User: The target is the carph-isopro domain-containing protein from Sphingomonas profundi.

Target sequence: MASGLPLFTRFGGIRPMAKTLGEASSNVQDWKRRRRIPTSKQPKVLEIGNRIGLNLTAEDVMFPFPEDRPADHARKPHPDFGDMEPAR

Starting binder: MSEDEAIIEFIKMIEEAIQYIRSFLKSVEKSGGSVSSDDIKYLKFYRKLFKQYRKYLLRILKKRGSDDLESLLKILENIIKTLESIIKKLQ

Co-folded model of the target and the binder:
Amino acid sequence: MASGLPLFTRFGGIRPMAKTLGEASSNVQDWKRRRRIPTSKQPKVLEIGNRIGLNLTAEDVMFPFPEDRPADHARKPHPDFGDMEPAR
Amino acid sequence: MSEDEAIIEFIKMIEEAIQYIRSFLKSVEKSGGSVSSDDIKYLKFYRKLFKQYRKYLLRILKKRGSDDLESLLKILENIIKTLESIIKKLQ
């Protein structure tokens, strides 16, 4: 199931994430400010996040804020609307 | 953010990743047969990562041609081939 929440929120915030990853809280805060996980840290974030049950994909780690994904900017999907109309 | 600005930021992200992975791969090749099981997991993650970068870059190239982007695509493909070769040797 895809999540629309920022990666940092899915880990429970800056301090819990830092503790879980064995990183300084200031490092995780910097990642949030830059909106990116350094390439060197991405494998650990994915591995540990999935060890604790977050069901992360590589894209979740590449784009901690889902709105930053390039495909969201290039898209024009008009999927069928599914069950978007409410019953009266 | 404009579409052009989003593409520029994406290219910067790829360039940082390329810089890092070249250094990482040199380190792995210097280790020879001393590669740990963690290194194999990281190699597989990076193979997936760079395949995702290639996928996004191909979408951008389909919408706008660019010699710079074509050159970047060739770099990504060489990195992916190198990662695949190393993973095959270690399995």

Model: All structures and changes in binding discussed here are computed, not measured.

User: On the binder's second helix, Y46 hydrogen-bonds to the backbone of target T39 and rests on T39 and P43, while L49 touches target M62. Does Y46G with L49W make the binder bind better?

Model: No, predicted binding is far worse, and the variant has no reliable placement on the target. Glycine removes the ring and tends to loosen a helix, while tryptophan may crowd M62. Either mutation could be responsible.

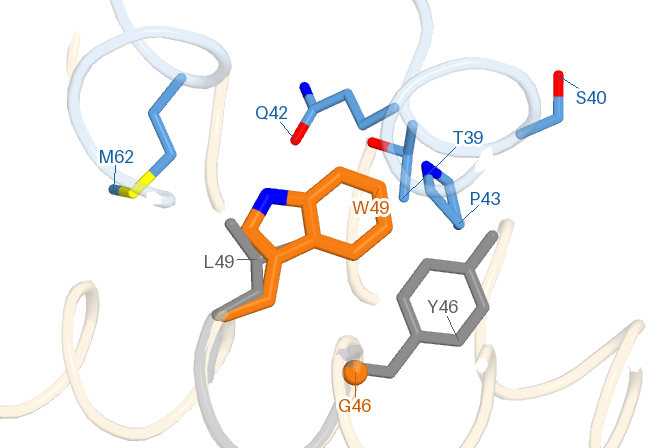
Y46G and L49W laid onto the earlier pose near target T39, P43 and M62, with old side chains gray, new ones orange and target residues blue. The close-ups each come from a single predicted structure, whose polar contacts are dashed; the text counts only contacts that most of the models share.

User: M13, on the binder's first helix, lies against target F63. Does M13L improve binding?

Model: No, it makes predicted binding much worse, leaving the binding mode uncertain. Leucine is also hydrophobic, but shorter and branched, so the site may need methionine's slender, flexible shape.

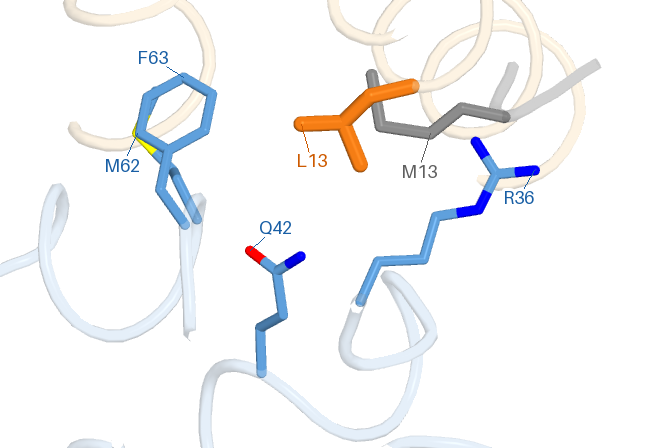
M13L with target R36, Q42, M62 and F63.

User: Back at binder L49, which touches target M62, can you tell me whether L49D improves or worsens binding?

Model: It worsens it sharply in the prediction, and no dependable complex emerges. Aspartate probably gives up hydrophobic contact and places a charge where shedding water is costly.

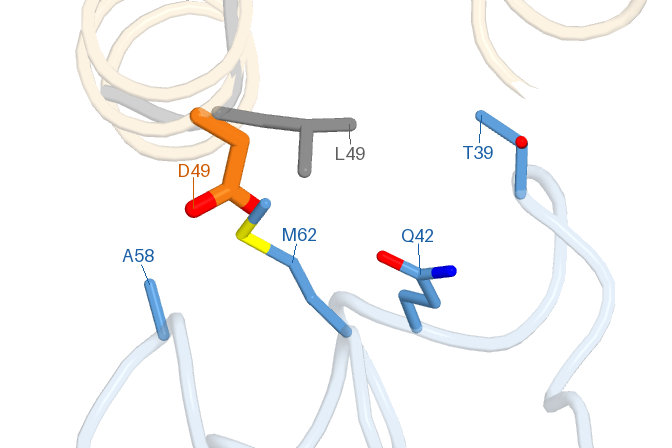
L49D laid onto the earlier pose near target T39, Q42, A58 and M62.

User: On the second helix, K41 forms a salt bridge with target E47, and Y53 leans on target M62. Were the binder to carry K41N and Y53V, how would it fare against the incumbent, the best design so far?

Model: Likely far worse, with no trustworthy pose predicted. Asparagine cannot form a salt bridge and valine lacks tyrosine's reach, but this trial cannot separate the two losses.

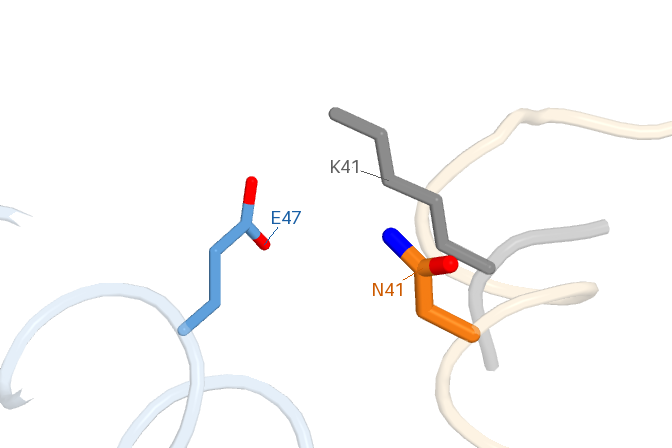
K41N laid onto the earlier pose beside target E47.

User: I8, on the first helix, has no consistent contact with the target. After I8K, does the binder bind more or less avidly?

Model: Apparently neither; predicted binding looks unchanged. The lysine finds no lasting partner either, which probably explains why the charge is tolerated. The incumbent stays.

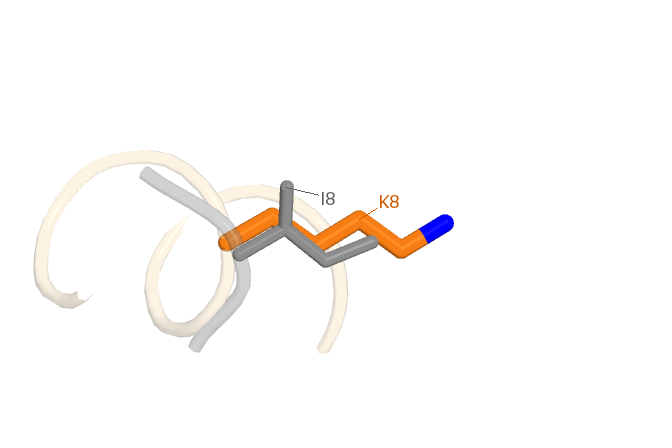
I8K, with no target residue near enough to be drawn.

User: Neither M1, at the binder's tip, nor A6, on its first helix, steadily touches the target. Is the variant with M1P and A6R going to bind worse?

Model: No, it is predicted to bind better, and it becomes the incumbent, so both mutations carry forward. Neither new residue holds a steady contact with the target, so the contacts do not explain the gain, and neither mutation can be credited alone.

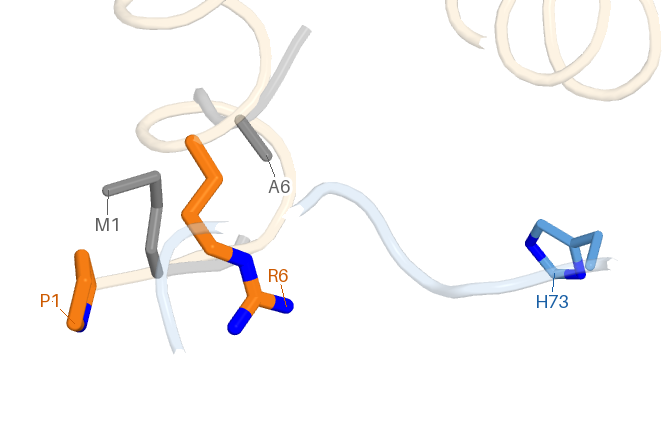
M1P and A6R with target H73.

User: On the second helix, K48 rests on target A58 and L49 on target M62. Does K48Y with L49R make it bind better?

Model: No, modelled binding is far worse. The binder shifts: Y48 touches target A58 and F81, and binder F45 also reaches F81. R49 keeps the M62 contact and hydrogen-bonds to target Q42 and the backbone of A58. As with aspartate, burying a charge at position 49 may cost more than it returns, though the tyrosine could share the blame.

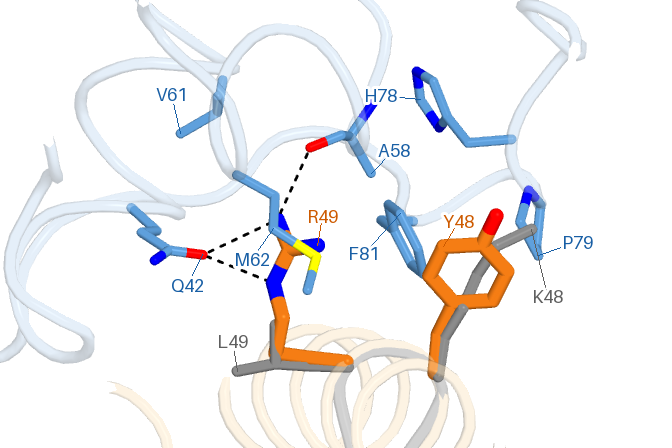
K48Y and L49R near target Q42, A58, M62 and F81, with the old binder laid onto the new pose.

User: F45, on the binder's second helix, sits against target Q42, P43, L46 and A58. Does F45H improve binding?

Model: No, predicted binding falls steeply, and the binder has no convincing position on the target. Histidine keeps a ring, but a polar one, which probably suits the nonpolar surface of P43 and L46 poorly.

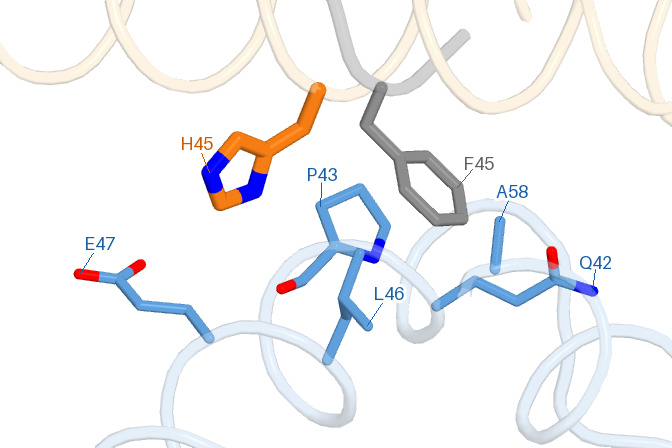
F45H with target Q42, P43, L46, E47 and A58.

User: The next trial pairs F45E, on that same patch, with K63Q, further along the helix, where the lysine has no regular target contact. Does the pair improve or worsen binding?

Model: It worsens predicted binding greatly. The pose moves, with E45 against target P43, L46 and E47, Q63 against target H73, and binder E3 reaching target P70 and A71. Binder K41 loses its salt bridge to E47, and binder Y20 and Y46 lose their packing on target T39. A carboxylate beside both L46 and the acidic E47 is a plausible cause, although K63Q is not tested separately.

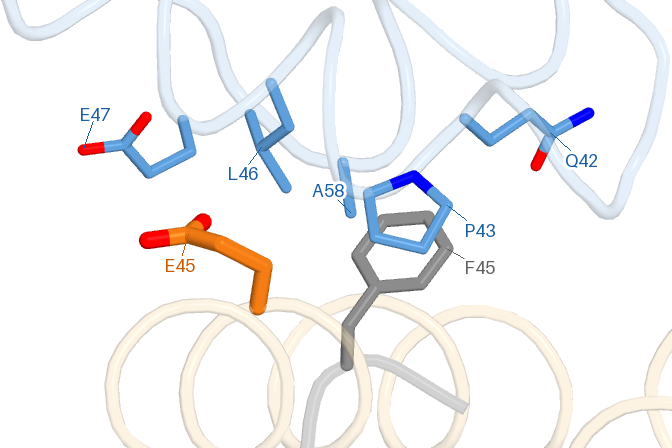
F45E with target Q42, P43, L46, E47 and A58.

User: F10, on the first helix, lies against target F63 and P70. With F10I, how would the binder compare with the incumbent?

Model: Likely much worse, and the prediction settles on no clear pose. A flat aromatic face packs well against phenylalanine and proline rings, and the smaller, branched isoleucine probably cannot cover both.

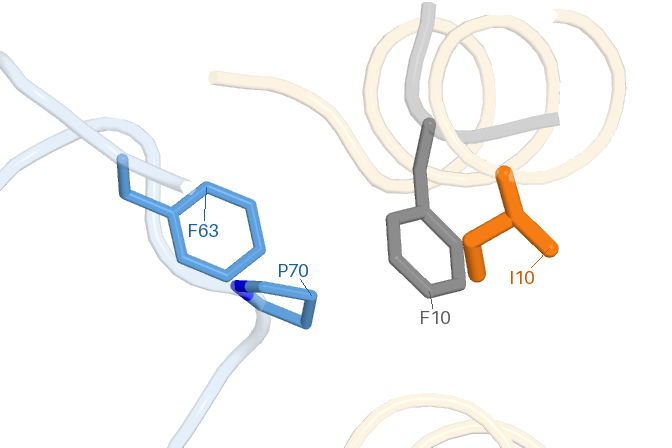
F10I laid onto the earlier pose beside target F63 and P70.

User: Binder Y46 still covers target T39 and P43 and hydrogen-bonds to the T39 backbone. After Y46M, is binding more or less avid?

Model: Far less avid, the prediction suggests, with the docking left uncertain. Methionine is hydrophobic but has neither the ring nor the hydroxyl, and this trial cannot say which loss matters.

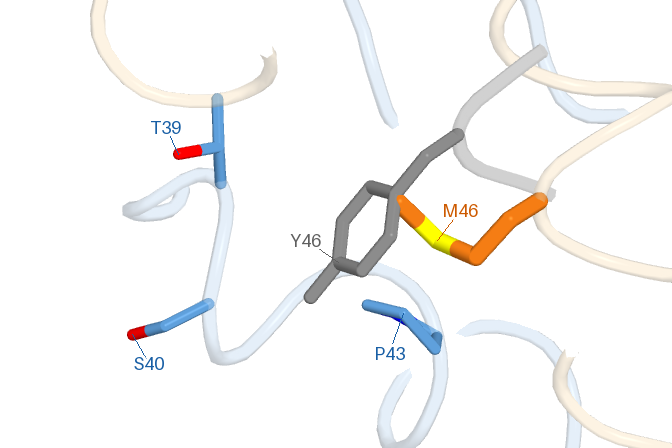
Y46M with target T39, S40 and P43.

User: In the incumbent, E16 on the first helix hydrogen-bonds to target T39. Is the E16Q variant going to bind worse?

Model: Yes, far worse by prediction. Q16 loses that bond and only grazes target R36. Binder F45 also leaves target A58, while binder Y56 gains contact with target M62. Glutamine is nearly the same shape as glutamate, so the negative charge probably matters: it strengthens hydrogen bonding and complements R36, its salt-bridge partner in the starting design.

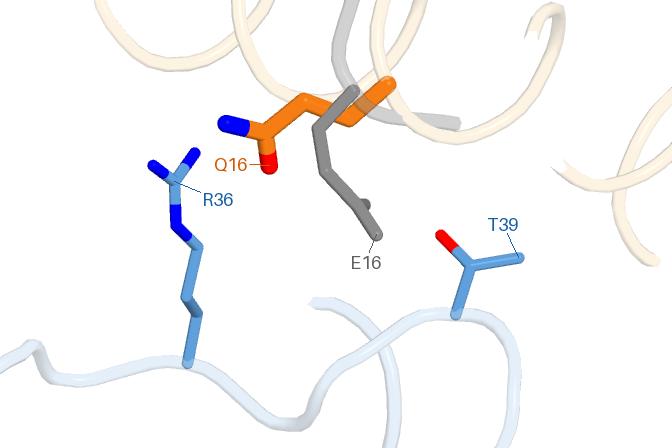
E16Q with target R36 and T39.

User: Returning to the tyrosine over target T39 and P43, does Y46H make the binder bind better?

Model: No, it is predicted to bind far worse, without a well-defined pose. Histidine can donate a hydrogen bond, but its smaller, more polar ring is probably a poor cover for P43.

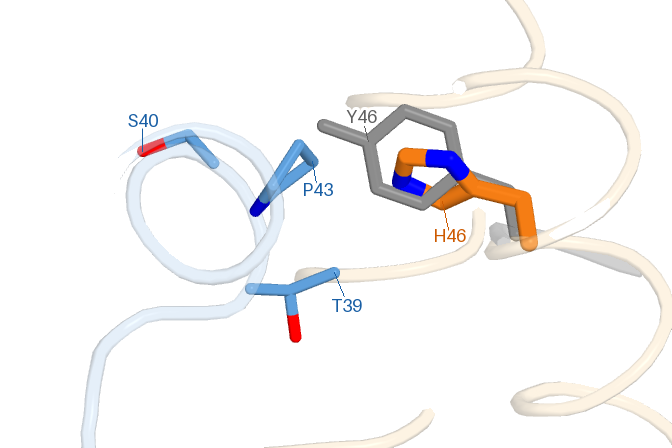
Y46H with target T39, S40 and P43.

User: Binder F45 touches target Q42, P43, L46 and A58. Y56, on the same helix, hydrogen-bonds to target E59 and lies on target F63 and P70. Does F45W with Y56T improve binding?

Model: No, computed binding is much worse. In a shifted pose, W45 meets target P43, L46 and E47, while T56 keeps the bond to E59 but loses F63 and P70. Binder E3 reaches target P70 and A71, and binder R6 reaches target D68. Tryptophan may be too bulky, threonine too small, or both.

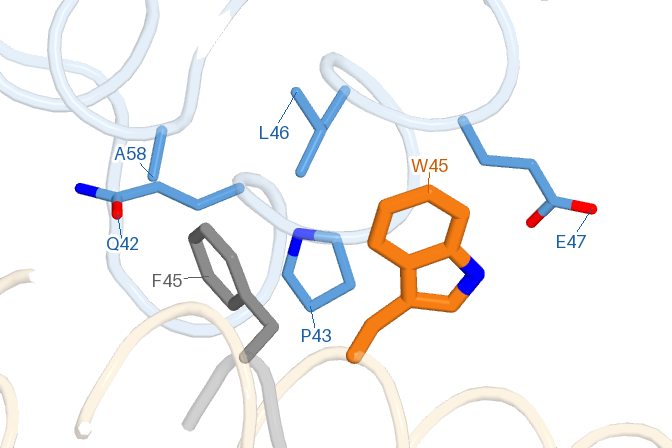
F45W with target Q42, P43, L46, E47 and A58.

User: Y42, on the second helix, touches target P43. Can you tell me whether Y42R improves or worsens binding?

Model: Neither; it looks neutral in the prediction, so the incumbent stays. R42 still rests on P43, suggesting that arginine's long chain can stand in for the ring here. Binder D38 also comes close to the like-charged target E47, with no evident net penalty.

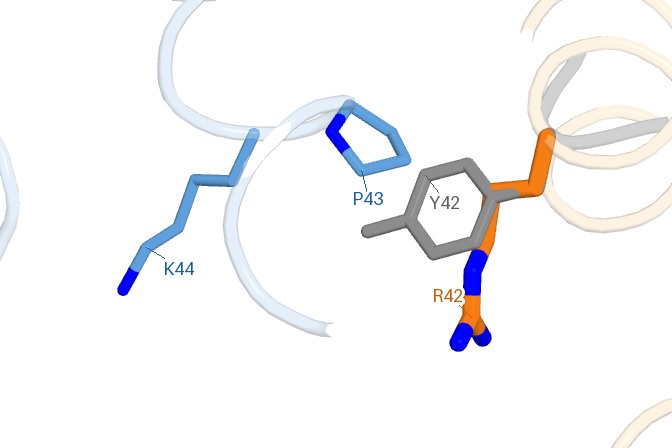
Y42R with target P43 and K44.

User: A17, on the first helix, just brushes target T39, which binder Y46 covers along with P43. Were the binder to carry A17Y and Y46Q, how would it fare?

Model: Likely far worse than the incumbent, with no credible placement predicted. Glutamine removes the ring at 46, in line with the earlier losses there, but a tyrosine at 17 could also crowd T39.

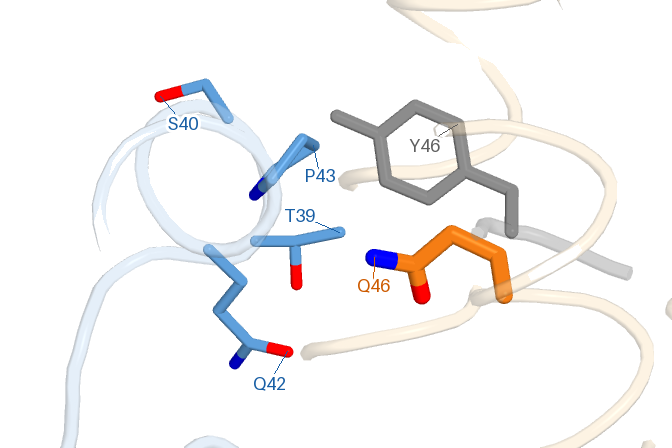
Y46Q laid onto the earlier pose near target T39, S40, Q42 and P43.

User: Binder F45 remains against target Q42, P43, L46 and A58. After F45L, does the binder bind more or less avidly?

Model: Much more avidly, according to the prediction, and this becomes the incumbent, adding F45L to M1P and A6R. L45 nestles against target P43, L46 and E47. The pose shifts, so binder E3 touches target P70 and A71 and hydrogen-bonds to the A71 backbone, while binder K48 and L49 leave target A58 and M62, respectively.

The variants with glutamate or tryptophan at 45 make similar contacts yet fare badly, albeit with second mutations, so those contacts alone do not explain the gain. Leucine may succeed by being both compact and nonpolar.

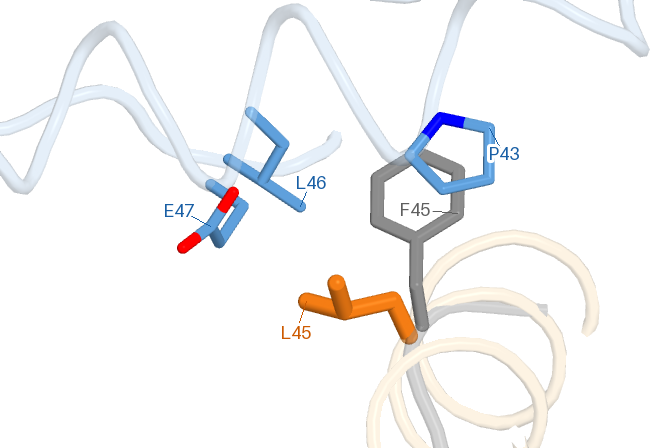
F45L near target P43, L46 and E47, with the old binder laid onto the new pose.

User: Binder M13 now lies against target R36 and M62. Is the M13W variant going to bind worse?

Model: Yes, predicted binding is far worse. W13 touches target R36 and F63 and makes a backbone hydrogen bond with R36. Binder F10 gains target M62, but binder E3 loses target P70, and binder R6 trades its contacts with target R69 for a bond to the backbone of target E67. The bulky ring seems to disturb its neighbours. Together with M13L, this suggests a need for methionine's particular shape.

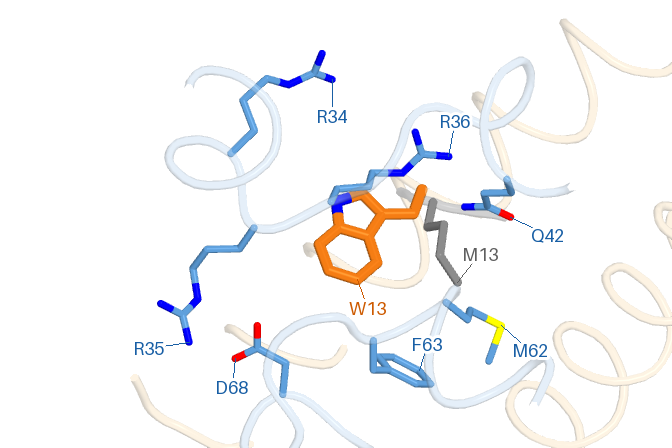
M13W with target R36, M62, F63 and D68.

User: E5, on the first helix, has no steady target contact, and Y46 retains its packing on target T39 and P43 and its bond to the T39 backbone. Does E5D with Y46F make it bind better?

Model: No, predicted binding stays about the same, and the incumbent remains. D5 stays clear of the target, F46 touches only P43, and binder R6 stops packing against target R69. The hydroxyl's hydrogen bond therefore seems dispensable in this design, unless E5D offsets its loss. The six-membered ring is probably what the other replacements at 46 lack.

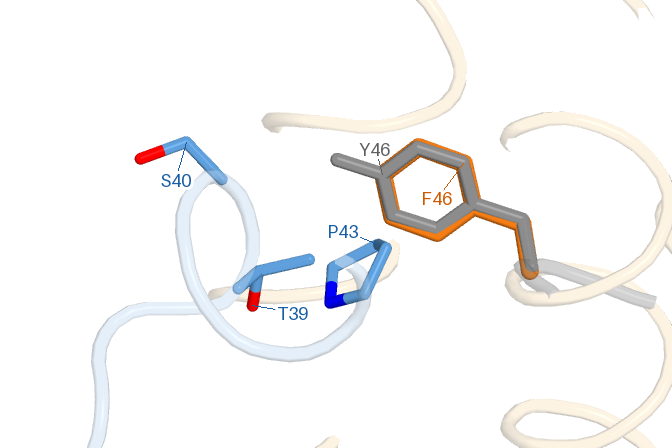
Y46F with target T39, S40 and P43.

User: Which design is best overall?

Model: The one carrying M1P, A6R and F45L. It is predicted to bind far better than the start, with a confidently modelled interface.

Its sequence: PSEDERIIEFIKMIEEAIQYIRSFLKSVEKSGGSVSSDDIKYLKLYRKLFKQYRKYLLRILKKRGSDDLESLLKILENIIKTLESIIKKLQ

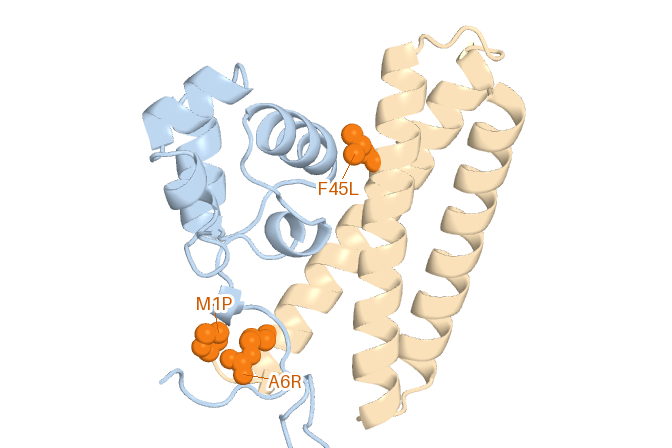
The whole final complex, with the target pale blue, the binder pale orange and side chains that differ from the start as orange spheres.

User: What does this target want from a binder?

Model: The predictions favor two helices presenting closely fitted hydrophobic side chains. Around target P43, they favor leucine at binder position 45 and tyrosine or phenylalanine at 46, while 42 accepts tyrosine or arginine. They also favor phenylalanine at 10 against target F63 and P70, methionine at 13 against target R36 and M62, and leucine at 49, which ends up against target Q42, P43 and A58.

Among polar contacts, the clearest preference is for glutamate at 16, paired with target R36 and T39. Binder K41, Y53 and Y56 look worth keeping, though each is changed only alongside another mutation. In the final model, binder E3 and R6 also hold the target's loop around P70, but their individual contributions are not isolated.

The predictions argue against polar or charged residues at 45 and 49, losing the six-membered ring at 10 or 46, branching or bulk at 13, and neutralizing 16. Even a conservative substitution at these positions can change predicted binding greatly.